User: The target is an Antitoxin Xre/MbcA/ParS-like toxin-binding domain-containing protein from Alphaproteobacteria.

Target sequence: MAGSPKAVKGTVGTRRSSRTGHLASGQFSLAGSGSFVMRFMDTGGIVDVDRVADAFHMSKGQLAETAGLGAATVSKADRRTSPRAQTRVTEMLEIISRIREWAGGEAQAMAWYRSQPIPALDGRTPEALVKSGKAGAVRDYLDHLALGGFA

Starting nanobody, numbered sequentially: QVQLVESGGGLVQAGGSLRLSCAASGRTSRISGMAWFRRAPGKEREFVAAITWSEGTTYYTDSVKGRFTISRDHAKNTVSLQMNSLRPEDTAVYYCAAKTLRIFTGEYTISWGQGTRVTVSA

All structures and binding effects here are predictions, untested by experiment.

What does S29I+R30K in the binder's CDR1 do?

Advisor: The prediction is essentially unchanged, so the starting design remains the parent. Position 29 only grazes target E101 and W102 with either side chain. R30 rests against target W102 and hydrogen-bonds to its backbone, whereas K30, in a shifted pose, hardly reaches it.

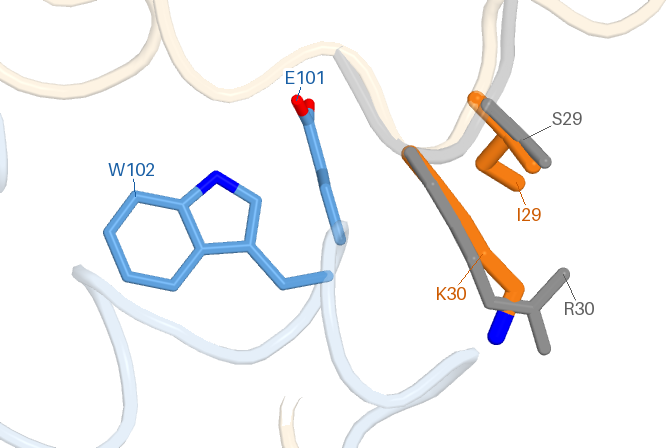
S29I+R30K near target E101 and W102, with the old binder laid onto the new pose, old side chains gray, new ones orange and target residues blue. The close-ups each come from a single predicted structure, whose polar contacts are dashed; the description keeps to bonds found in a majority of the models.

User: What about I103V in CDR3?

Advisor: It is disfavored by the calculation. Binder I103 sits against target W102, A103 and W112, while the valine design cannot be placed reliably. Valine is a carbon smaller and may underfill this nonpolar patch.

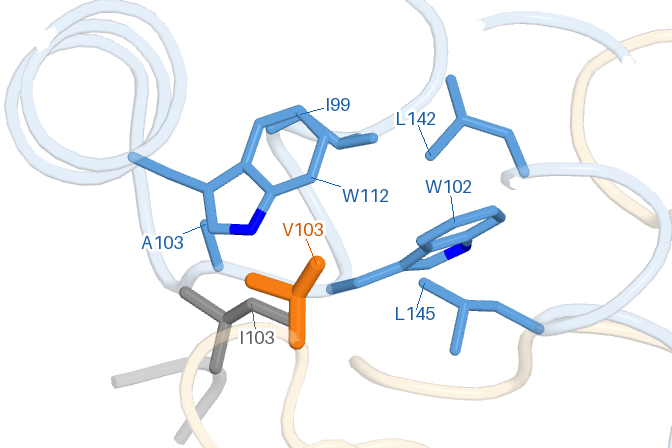
I103V with target I99, W102, A103, W112, L142 and L145.

User: And R30K alone?

Advisor: It comes out level with the parent and is not kept. The pose moves, but lysine reproduces arginine's contact with target W102 and the hydrogen bond to its backbone, suggesting that either long, positive side chain can serve.

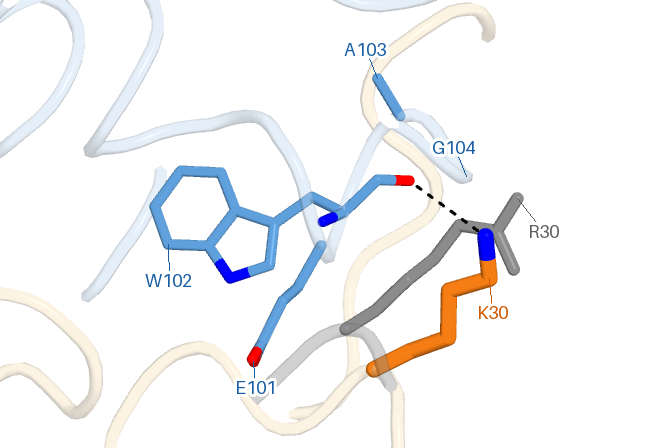
R30K beside target E101, W102, A103 and G104.

User: How does R30Y compare?

Advisor: Again there is no clear predicted change, and R30 stays. The tyrosine design has no dependable pose, so whether its ring replaces arginine's contacts with target W102 is unknown.

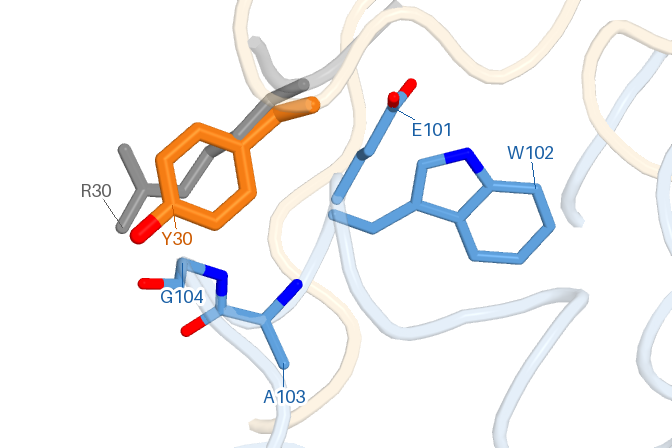
R30Y laid onto the earlier design's pose, near target E101 through G104.

User: What happens with I31F in CDR1?

Advisor: The modelled interface improves, and this design becomes the parent. Both residues hydrogen-bond to target W102 through their own backbone. Elsewhere, binder R30 gains a hydrogen bond to the target's E101 backbone, and binder I103 gains contact with target I99 and a main-chain bond with W102, while binder S54 loses its hold on target R98. Phenylalanine may act indirectly, by adjusting how the loops sit.

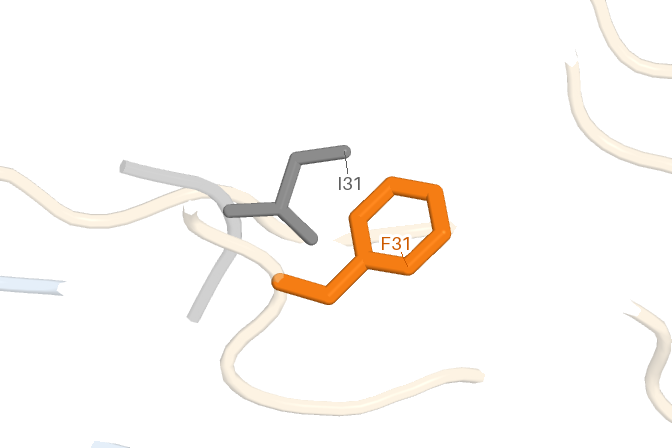
I31F, with no target residue close enough to draw.

User: What about E55Q+L101H, in CDR2 and CDR3?

Advisor: That is a large predicted loss, and neither substitution is kept. In the parent, E55 lies against target R98, and L101 against target W102 and L145; the new design's placement is uncertain. Polar histidine may suit that hydrophobic surface poorly, but the two effects cannot be separated.

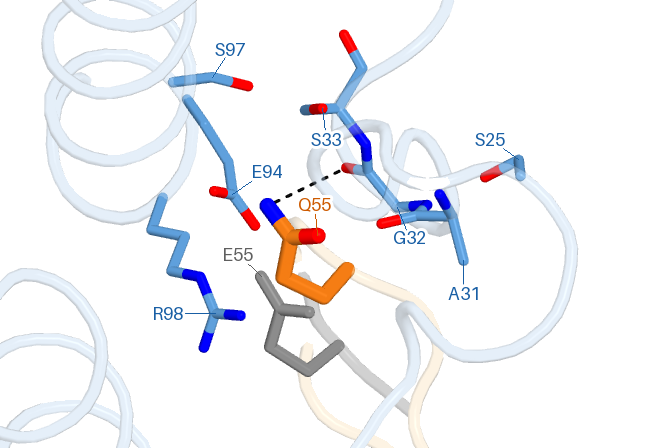
E55Q with nearby target residues, including G32, S33 and R98.

User: And E55A by itself?

Advisor: It is expected to enhance affinity and is carried forward. Glutamate's contact with target R98 gives way to alanine's with target F28, a reasonable partner for a methyl group. The negative charge appears dispensable, which casts suspicion on L101H in the previous design without proving it responsible.

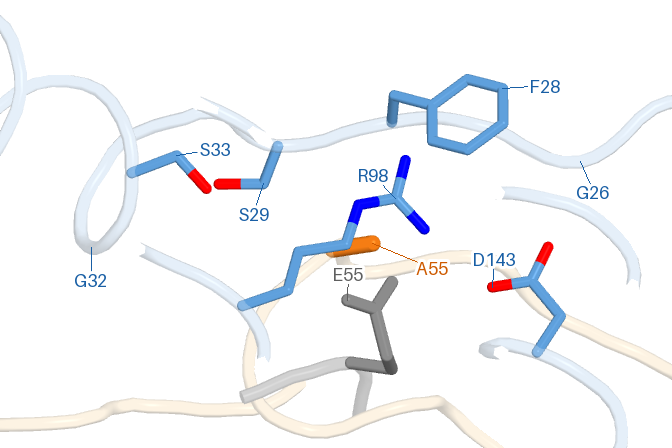
E55A among target residues including F28, S33 and R98.

User: Does T57A in CDR2 matter?

Advisor: The calculation is indifferent, so T57 remains. In this parent, threonine only skims target Q27, F28 and D143, and alanine just brushes Q27. There seems to be little to lose.

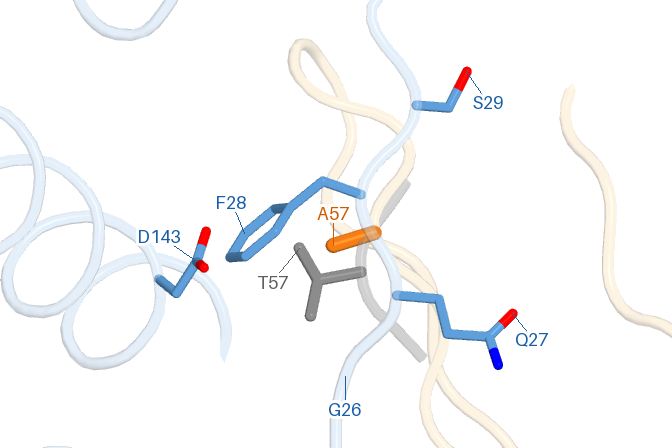
T57A near target Q27, F28 and D143.

User: What does S54T do in the same loop?

Advisor: It comes out ahead in the prediction and joins the parent. Binder S54 is by now back against target R98, and threonine keeps that partner. Its extra methyl might tighten the fit or steady the loop, but the contacts do not reveal the reason.

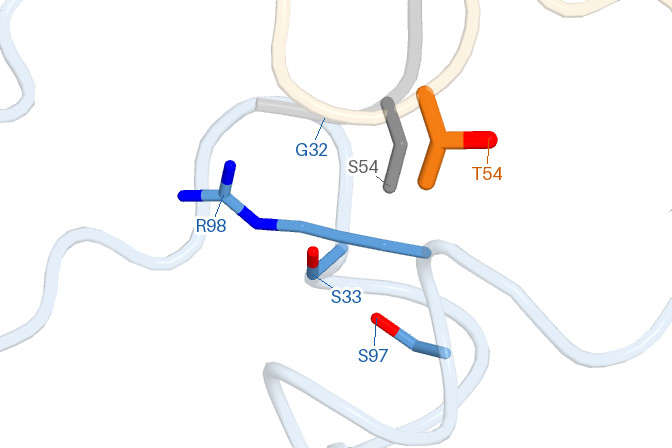
S54T with target G32, S33, S97 and R98.

User: How does Y59S+L101F fare?

Advisor: The pair is favored by the calculation, and both substitutions are kept. Binder Y59 leans on target L147, whereas serine finds no lasting partner. F101 retains leucine's contacts with target W102 and L145 and adds V12. Binder T109 also meets target K9, and binder W112 meets target P5. The larger ring plausibly helps engage the target's N-terminal segment, though neither substitution is assessed alone.

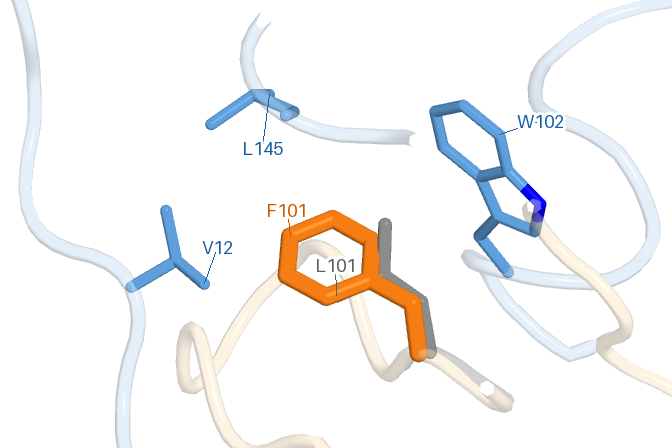
L101F with target V12, W102 and L145, the old binder laid onto the new pose.

User: What about S32Y in CDR1?

Advisor: The modelled interface deteriorates sharply, so S32 stays. Serine fits against target W102 and A146 and hydrogen-bonds to the A146 backbone. No trustworthy pose emerges with tyrosine, whose ring is probably too bulky for this space.

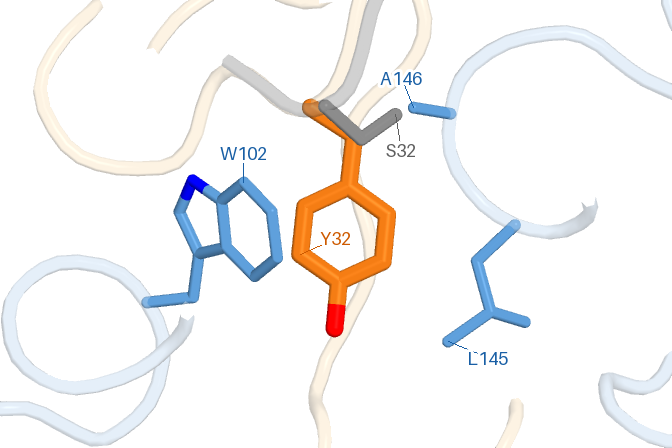
S32Y beside target W102, L145 and A146.

User: And M34W, further along that loop?

Advisor: It is neutral in the prediction and is set aside. Methionine makes only glancing contact with target F150, and tryptophan is similarly marginal to L147 and F150, so the added bulk appears to find little use.

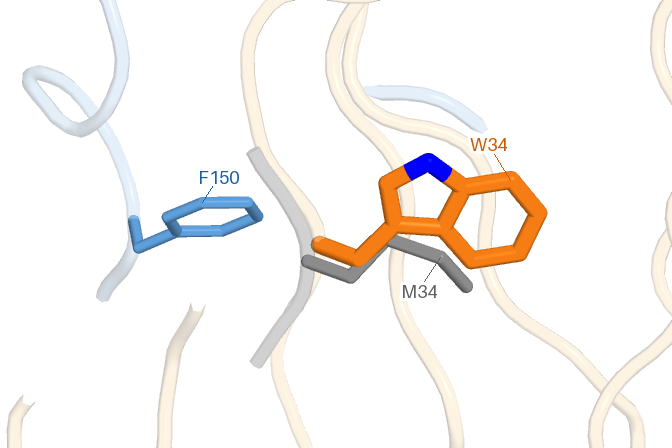
M34W near target F150.

User: What if F31I restores the isoleucine?

Advisor: The reversal is expected to reduce affinity, and F31 stays. Its backbone hydrogen bond to target W102 fades to a faint contact with I31. This agrees with the earlier preference for phenylalanine, perhaps through loop shape, although I31 does make that bond in the starting design.

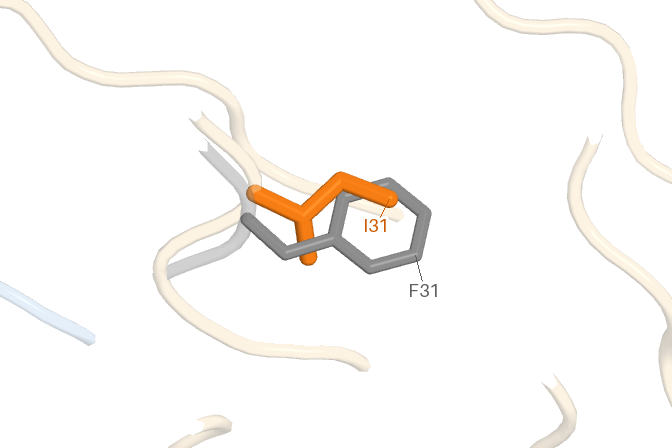
F31I, with no target residue near enough to show.

User: What does I110T in CDR3 do?

Advisor: It comes out far behind in the prediction and is dropped. Binder I110 nestles against target G149 and F150 while its backbone pairs with that of target V8. The threonine design cannot be positioned with confidence. Both residues are beta-branched, so the likely problem is trading hydrophobic bulk for a hydroxyl beside F150.

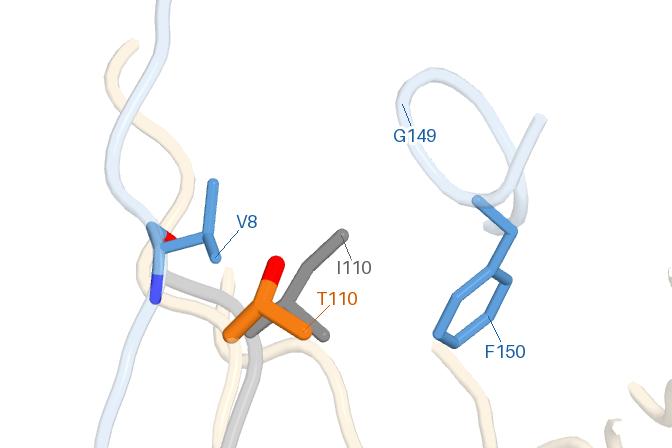
I110T laid onto the earlier design's pose, with target V8, G149 and F150.

User: And S29R in CDR1?

Advisor: Predicted affinity holds steady, and the parent is retained. Serine and arginine both scarcely reach target E101, so the opposite charges apparently form no useful salt bridge.

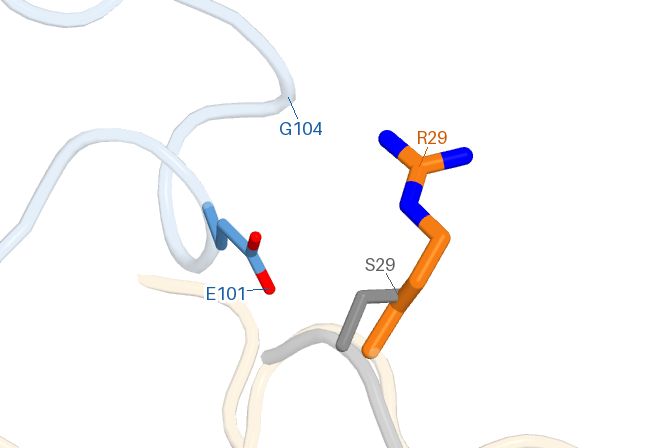
S29R near target E101 and G104.

User: Which design is best overall?

Advisor: The one carrying I31F+S54T+E55A+Y59S+L101F, a large predicted gain over the start, with a confidently modelled interface.

Its sequence: QVQLVESGGGLVQAGGSLRLSCAASGRTSRFSGMAWFRRAPGKEREFVAAITWTAGTTSYTDSVKGRFTISRDHAKNTVSLQMNSLRPEDTAVYYCAAKTFRIFTGEYTISWGQGTRVTVSA

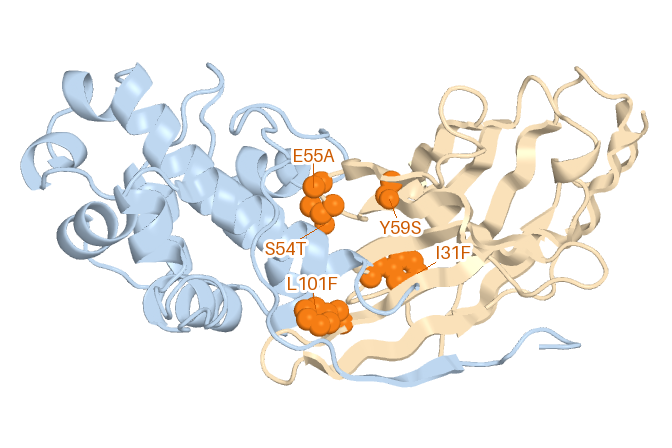
The whole final complex, with the target pale blue, the binder pale orange and side chains that differ from the start as orange spheres.

User: What does this target want from a binder?

Advisor: The predictions favor substantial hydrophobic side chains in CDR3. Binder F101, I103 and F104 together cover the helical surface formed by target W102, A103, W112 and L145. Target F150 is surrounded by binder A35, F37, A97, K99 and I110.

Hydrogen bonds to the target's backbone complete the modelled fit. Binder K99 bonds to target L145 and G148, binder S32 to target A146, and the main chain of binder G106, Y108 and I110 pairs with target V12, G10 and V8, respectively.

The calculations also prefer a small serine at binder position 32, phenylalanine at 31, threonine at 54 beside target R98, and alanine at 55. S59 and F101 are supported only as a pair. Positions 29, 30, 34 and 57 tolerate the substitutions tried, without benefit. The predictions argue against a bulky ring at 32, a shorter side chain at 103, a polar one at 110, and the combination E55Q+L101H.